Design review of a nanobody against a CENP-V/GFA domain-containing protein

This site is built largely from loops, in which prolines and leucines lie among charged side chains and exposed backbone. A binder has to cover the nonpolar patches while giving the polar groups a substitute for the water they lose. The target is a CENP-V/GFA domain-containing protein from Pseudomonadota, and the binder is a 119-residue nanobody. Every structure and every verdict on binding here is computed, not measured.

Target sequence: MRDSYEGGCHCGALRYRIQGPLTDVAHCHCSVCRRVSGGLLITWLTVNCDDFQWLSGTPQRYDSSASCVRYFCSRCGAHVALTTDLSPQSIDVTVTTLDQPELAPPNRHIWIDSRLSWLHLDEQLPEEHGETL

Starting nanobody: QLQLVESGGGLVQPGGSLRLSCEASGFTFSKLYMYWYRQAPGKQRELVAFITNVGITLYADSVKGRFTISRDNAKNTVYLQMNSLRPEDTAIYYCVTYTGSIKRQKEYWGKGTPVTVSS

Folding the sequences together gives this model.
């Protein structure tokens, strides 16, 4: 049996489950992630779609580009997940919506050139100009 | 060459202790999450504990309070301190890590170190 982790939005309307291990975690600095969340960055945990399931609720969809869909709680606004046609077998999950977000610290930065210049970062992590899929 | 080598297993009586070590070579160890899995005869492999690159730990319910995972980045080594051992802890213990993005992920397992708990 694989390890299981749960998460969801702030209000409880959306709940999900992930099967482990937790291995691919990135801080994304891109401007779209900043604007859609209203935050400094989004930290993504990427898993295979077969390892992710919605437990309750139906997320609101936002087509942020021709290939990218973002998933929100329509009640509380939490940005929970992202899918892209460029990686159709995977889903990105917002680490801060995990019940135990401390279990998924980032192991890289992506889209680093878009970072806010005044944000102090963990400089020991690998940095990517785009995203290695 | 990327390699994980476990050591420290053996025969121990119930209530005893062992410390397992796993030395990682060829990796950028400080960025790795490190895992201990075990496999008892006739059973599937199960997660025992893991430790993130920043030292956050998780334990299987069956070992909480008895086992402690730790890491020494200067020695490229992860440890599993096993206290209050029980016959049910008898298994081959494996050190595991993963590299790369989920699409191109590579999975590395050591060869395992056997632990037997019996009177």
């Amino acid at each position: 049996m694989r390890d299981s982790y749960e998460g969801g939005c702030h209000c409880g309307a959306l709940r999900y489950r992930i099967q482990g291990p937790l291995t691919d975690v990135a801080h994304c600095h891109c401007s779209v992630c900043r604007r859609v969340s209203g935050g400094l960055l989004i930290t993504w945990l990427t898993v295979n779609c077969d390892d992710f399931q919605w437990l309750s609720g139906t997320p609101q969809r936002y087509d942020s580009s021709a290939s990218c869909v973002r998933y929100f709680c329509s009640r509380c606004g939490a940005h929970v997940a992202l899918t892209t046609d460029l990686s159709p077998q995977s889903i990105d999950v917002t680490v801060t919506t995990l019940d135990q977000p401390e279990l998924a610290p980032p192991n890289r930065h992506i889209w680093i050139d878009s970072r806010l210049s005044w944000l102090h970062l963990d400089e020991q992590l690998p940095e990517e100009h785009g995203e290695t899929l | 060459q990327l390699q994980l080598v476990e050591s420290g297993g053996g025969l121990v009586q119930p209530g005893g202790s062992l410390r397992l070590s796993c030395e990682a070579s060829g990796f950028t160890f400080s960025k790795l999450y490190m895992y201990w899995y075990r496999q008892a005869p006739g059973k599937q492999r199960e997660l025992v504990a893991f430790i993130t690159n920043v030292g956050i730990t998780l334990y299987a319910d069956s070992v909480k309070g008895r086992f402690t995972i730790s890491r020494d980045n200067a020695k490229n080594t992860v440890y599993l301190q096993m206290n209050s051992l029980r016959p049910e802890d008898t298994a081959i213990y494996y050190c595991v890590t993963y590299t790369g993005s989920i699409k191109r992920q590579k999975e590395y397992w050591g060869k395992g170190t056997p632990v037997t708990v019996s009177s």

Numbering runs sequentially along each chain, without an antibody scheme. Each round mutates the working design, the best nanobody so far.

Round 1 is p.Tyr33Val/p.Val54Ile. Tyr33 in CDR1 rests on target Leu22 and Pro105 and hydrogen-bonds to the Pro105 backbone, while Val54 in CDR2 touches the same proline. Predicted recognition of the target is poorer, and the variant has no reliable pose. Losing the tyrosine's reach and hydroxyl is a plausible cause, but the two mutations cannot be separated.

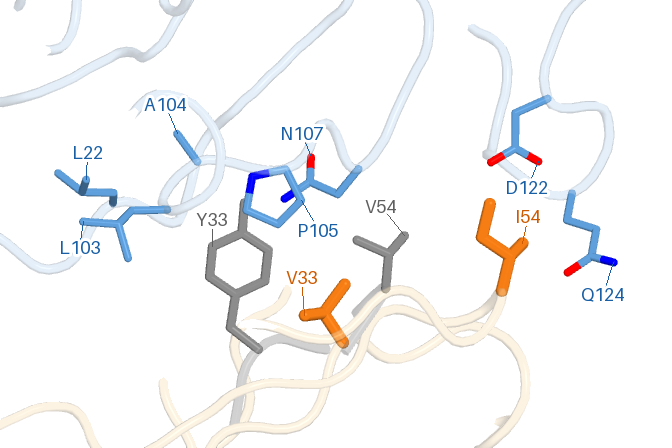
The p.Tyr33Val/p.Val54Ile mutations near target Leu22 and Pro105, with old side chains gray, new ones orange and target residues blue. Each close-up shows one of several predicted models, with close polar atoms joined by dashes; the discussion ignores those that don't recur across predictions.

Round 2, p.Tyr33Leu/p.Tyr98Arg, replaces the same tyrosine along with CDR3 Tyr98, which lies against target Pro21 and Thr23. The variant is predicted to bind more weakly than the working design. Its placement is uncertain, though either lost ring may have suited the neighbouring prolines better than its replacement.

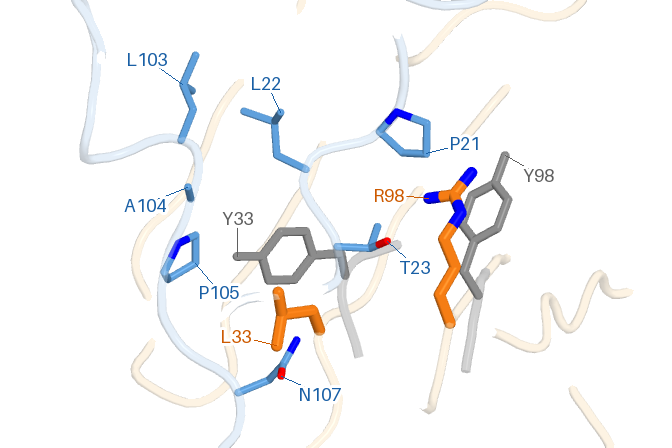
The p.Tyr33Leu/p.Tyr98Arg mutations near target Pro21, Thr23 and Pro105.

Round 3, p.Ser101Lys, lengthens a CDR3 residue that only grazes target Asp24, Arg108, Thr132 and Leu133. The mutation appears to compromise modelled binding. No dependable pose emerges, so contacts cannot explain why.

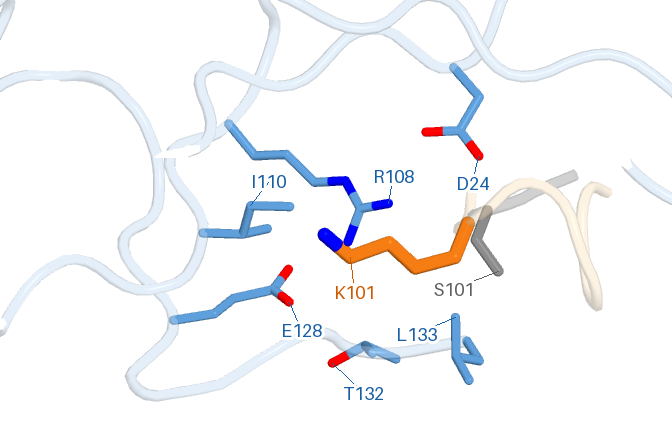
The p.Ser101Lys variant laid onto the earlier pose, near target Arg108 and Glu128.

Round 4, p.Phe50Tyr, adds a hydroxyl to a CDR2 ring that touches target Leu103. Predicted recognition is better, and the mutation is kept. Tyr50 meets target Pro21 and hydrogen-bonds to Tyr5 and the Leu22 backbone, while binder Lys31 and Tyr35 gain packing and Leu47 and Tyr98 lose some. The hydroxyl probably helps by reaching polar partners without giving up the ring.

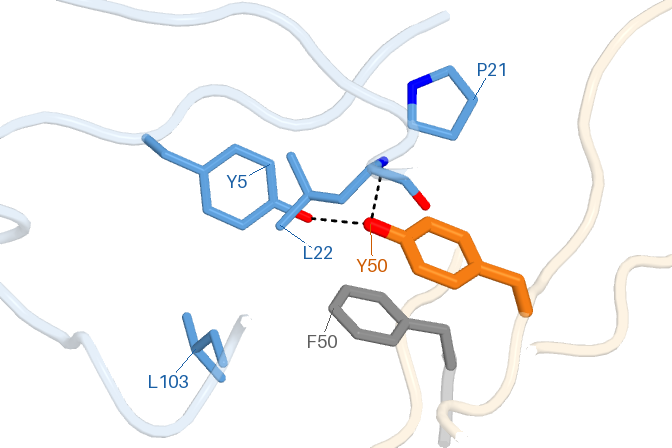
The p.Phe50Tyr mutation among target Tyr5, Pro21, Leu22 and Leu103.

Round 5 is p.Thr52Ile/p.Ile56Leu in CDR2, where Thr52 touches target Pro105 and Ile56 touches target Leu103. This is predicted to be a far weaker binder than the working design, with no settled pose. Isoleucine may crowd a space suited to the smaller, polar threonine, although the changed branching at 56 could also matter.

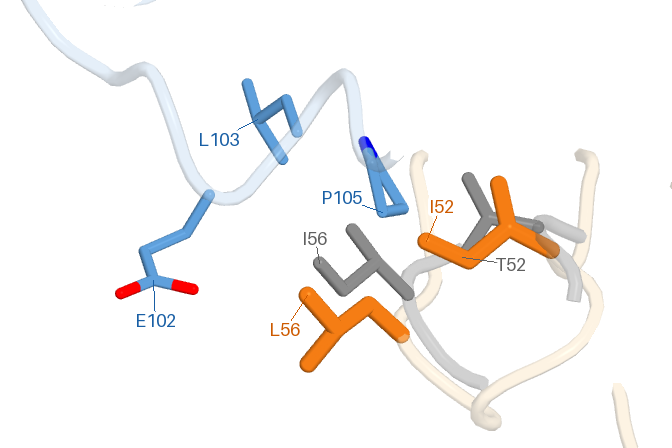
The p.Thr52Ile/p.Ile56Leu mutations beside target Glu102, Leu103 and Pro105.

Round 6, p.Lys103Arg, exchanges a CDR3 lysine lying against target Ser87 and Leu133. The swap appears to weaken computed binding. Arginine keeps the Leu133 contact and hydrogen-bonds to the target's Leu86 backbone, so the contacts offer no clear reason for the decline.

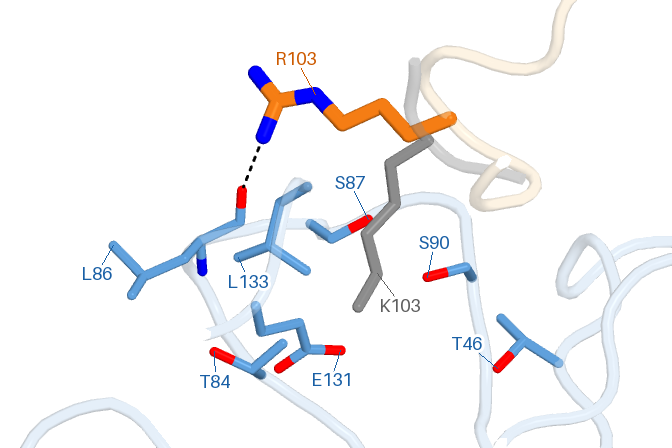
The p.Lys103Arg mutation near target Leu86, Ser87 and Leu133.

Round 7 repeats p.Ser101Lys, now with Tyr50 present and Ser101 hydrogen-bonded to the backbone of target Thr132. Predicted recognition is again poorer. Lysine keeps that bond and forms a salt bridge with target Glu128, but also presses against the positive Arg108. Repulsion may offset the bridge, and packing shifts elsewhere too.

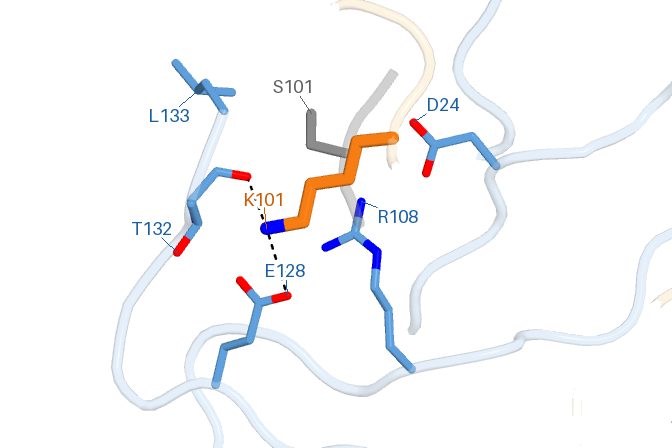
The p.Ser101Lys mutation among target Arg108, Glu128 and Thr132.

Round 8 is p.Leu58Ile/p.Arg104Gln. Leu58 in CDR2 touches target Tyr5, and Arg104 in CDR3 lies on the target's terminal Leu133, bonding to its backbone. The variant is expected to bind far more weakly and cannot be placed reliably. Altered branching at 58 or lost reach and charge at 104 could be responsible.

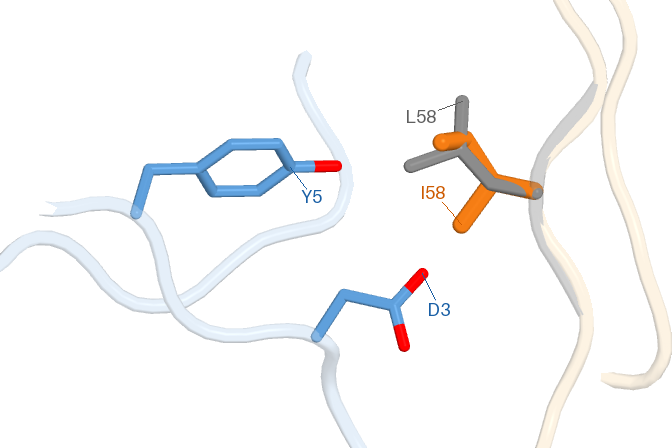
The p.Leu58Ile mutation laid onto the earlier pose, near target Asp3 and Tyr5.

Round 9 is p.Tyr35Asn/p.Tyr98Phe. Tyr35 in CDR1 covers target Pro21 and Thr23 and hydrogen-bonds to the Leu22 backbone, while binder Tyr98 also touches Thr23. The pair appears to compromise predicted binding severely, leaving no trustworthy pose. Asparagine is probably too short to do the work of Tyr35, though the hydroxyl lost at 98 may contribute.

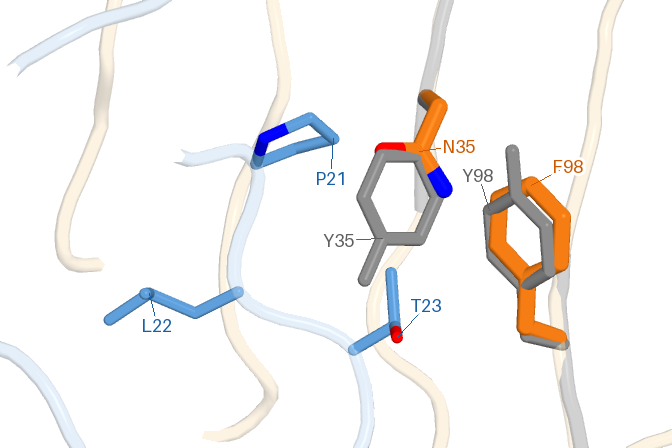
The p.Tyr35Asn/p.Tyr98Phe variant laid onto the earlier pose, beside target Pro21, Leu22 and Thr23.

Round 10, p.Tyr35Ile, changes only the tyrosine spanning target Pro21 to Thr23. Predicted recognition is far poorer, and the pose is again unresolved. This time the loss belongs to position 35, which suggests that hydrophobic bulk cannot replace a ring carrying a hydroxyl to the target backbone.

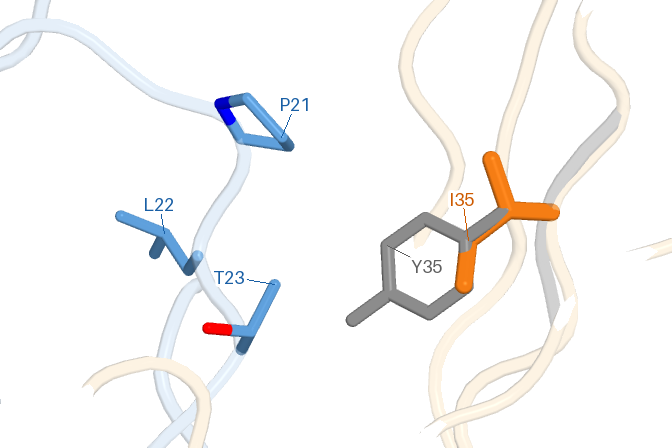
The p.Tyr35Ile variant laid onto the earlier pose, beside target Pro21, Leu22 and Thr23.

Round 11 is p.Lys31Ile/p.Ser101Lys. Lys31 in CDR1 forms a salt bridge with target Asp122 and runs along Gln124, Leu125 and Pro126, while binder Ser101 bonds to the target's Thr132 backbone. The variant is a stronger predicted binder, and both mutations are kept. Ile31 touches only Pro126, and Lys101 makes the same contacts as in round 7. Binder Tyr50 trades its bond to target Tyr5 for one to the Leu103 backbone. Because Lys101 alone set back this same working design, Ile31 makes the difference, perhaps because a compact nonpolar side chain is cheaper to bury against proline than a flexible charged one.

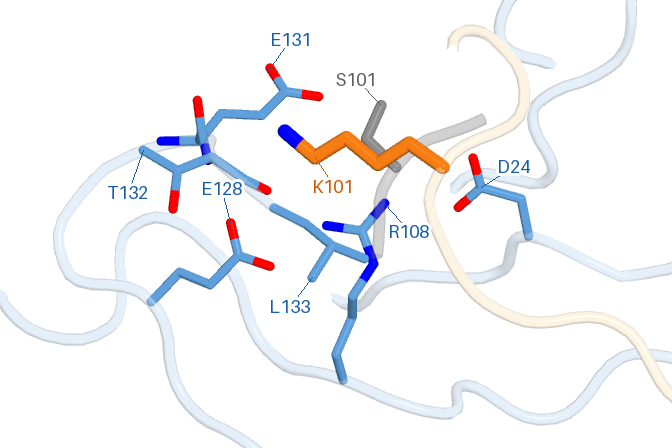
The p.Ser101Lys half of the pair, near target Arg108, Glu128 and Thr132.

Round 12 is p.Leu58Asp/p.Lys103Arg. Leu58 now touches target Tyr5 and Leu103, whereas Lys103 only brushes target Leu86 and Ser87. The pair appears to boost modelled binding and is carried forward. Asp58 stays against Leu103 and forms a salt bridge with target Arg2, while Arg103 hardly reaches the target. The new charge pair is the likelier cause, given round 6, but Asp58 is not tested alone.

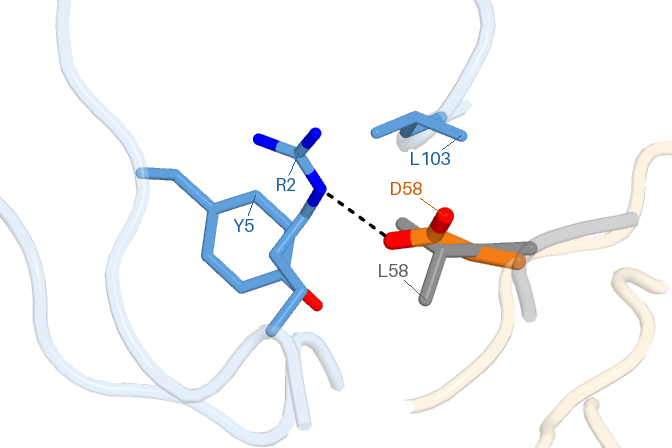
The p.Leu58Asp mutation among target Arg2, Tyr5 and Leu103.

Round 13, p.Ile102Tyr, enlarges a CDR3 residue that sits on target Thr46 and Val47 and bonds through its own backbone to target Asp24. Predicted recognition is poorer. Tyrosine keeps those contacts, reaches target Asn48 and Ser90, and hydrogen-bonds to Asn48. The added contacts do not explain the loss, although burying the hydroxyl may cost more than its bond returns.

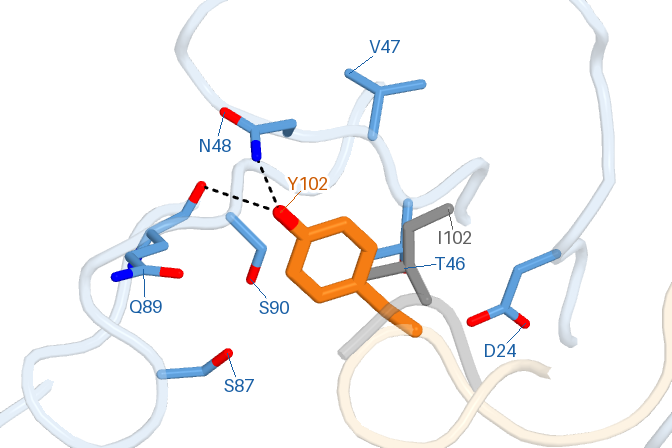
The p.Ile102Tyr mutation near target Thr46, Val47, Asn48 and Ser90.

Round 14, p.Arg104Tyr, replaces the CDR3 arginine bonded to the backbone of target Leu133. Predicted binding is about the same as for the working design, which keeps Arg104. Tyrosine lies against Leu133 without the bond, so packing may compensate for it.

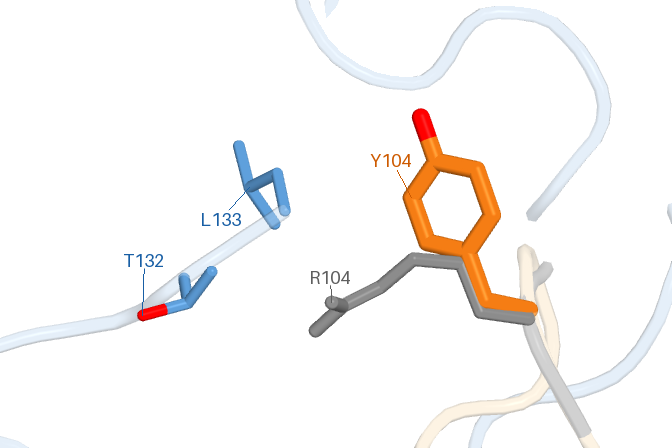
The p.Arg104Tyr mutation beside target Thr132 and Leu133.

Round 15, p.Ile56Pro, alters the CDR2 isoleucine resting on target Leu103. It appears to improve computed binding and joins the working design. Pro56 touches target Glu102 instead, and binder Asp58 gains a hydrogen bond to target Tyr5. Proline may stiffen the loop in a shape that presents the aspartate well.

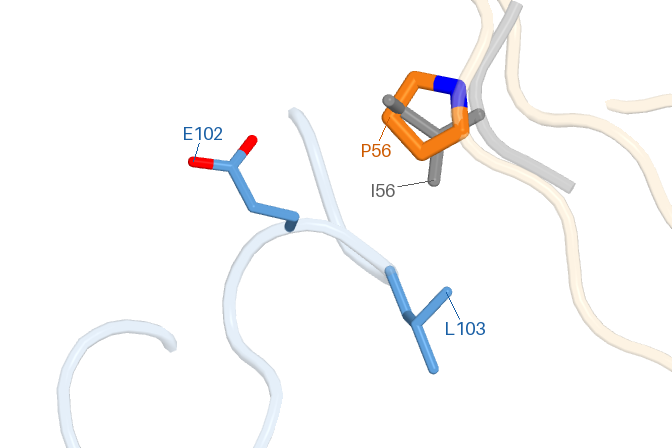
The p.Ile56Pro mutation beside target Glu102 and Leu103.

Round 16 is p.Lys101Ser/p.Ile102Phe in CDR3. Lys101 pairs with target Glu128 beside Arg108, and Ile102 sits on target Thr46 and Val47. Predicted recognition is essentially intact, and the working design stands. Serine keeps the bond to the target's Thr132 backbone while shedding both attraction and repulsion, and phenylalanine extends to target Asn48 and Ser90. Both mutations may be nearly neutral, or their effects may cancel.

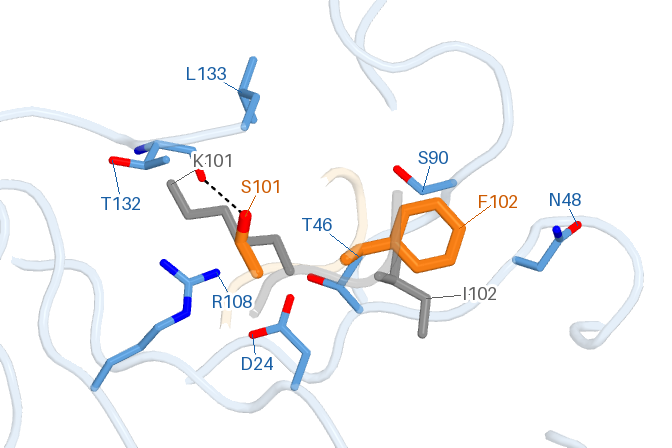
The p.Lys101Ser/p.Ile102Phe mutations near target Thr46, Asn48, Arg108 and Thr132.

The best design overall is the one from round 15, carrying p.Lys31Ile/p.Phe50Tyr/p.Ile56Pro/p.Leu58Asp/p.Ser101Lys/p.Lys103Arg. It is predicted to bind far better than the starting nanobody, with a confidently modelled interface.

Final nanobody: QLQLVESGGGLVQPGGSLRLSCEASGFTFSILYMYWYRQAPGKQRELVAYITNVGPTDYADSVKGRFTISRDNAKNTVYLQMNSLRPEDTAIYYCVTYTGKIRRQKEYWGKGTPVTVSS

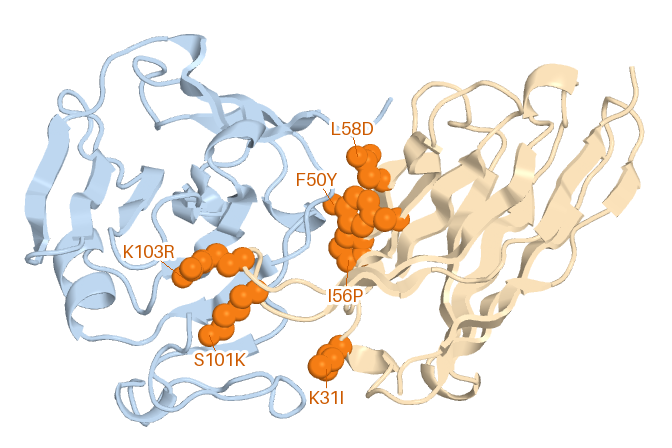
The final complex, with the target pale blue, the binder pale orange and side chains that differ from the start as orange spheres.

The predictions favor a binder that brings tyrosines to the target's loops around Pro21 and Pro105, with rings covering nonpolar surface and hydroxyls available to the backbone. Binder Tyr35 has the clearest support, and Tyr50 is preferred to phenylalanine, its bond ending up on the target's Leu103 backbone. Tyr33 and Tyr98 also look worth keeping, though they are changed only in pairs.

Around this core, the predictions favor isoleucine at binder position 31 against target Pro126, proline at 56, and probably aspartate at 58, which bonds to target Tyr5 in the final model and no longer pairs with Arg2. In CDR3, position 102 suits a nonpolar side chain over target Thr46 and Val47, and 104 accepts arginine or tyrosine. Lys101 and Arg103 should not be copied as improvements in themselves, since each lowers predicted binding when introduced alone. The changes to avoid are removing the ring at 35, combining Ile52 with Leu56 or Ile58 with Gln104, and placing tyrosine at 102. An extra modelled hydrogen bond or salt bridge is not enough by itself to make a mutation favorable here.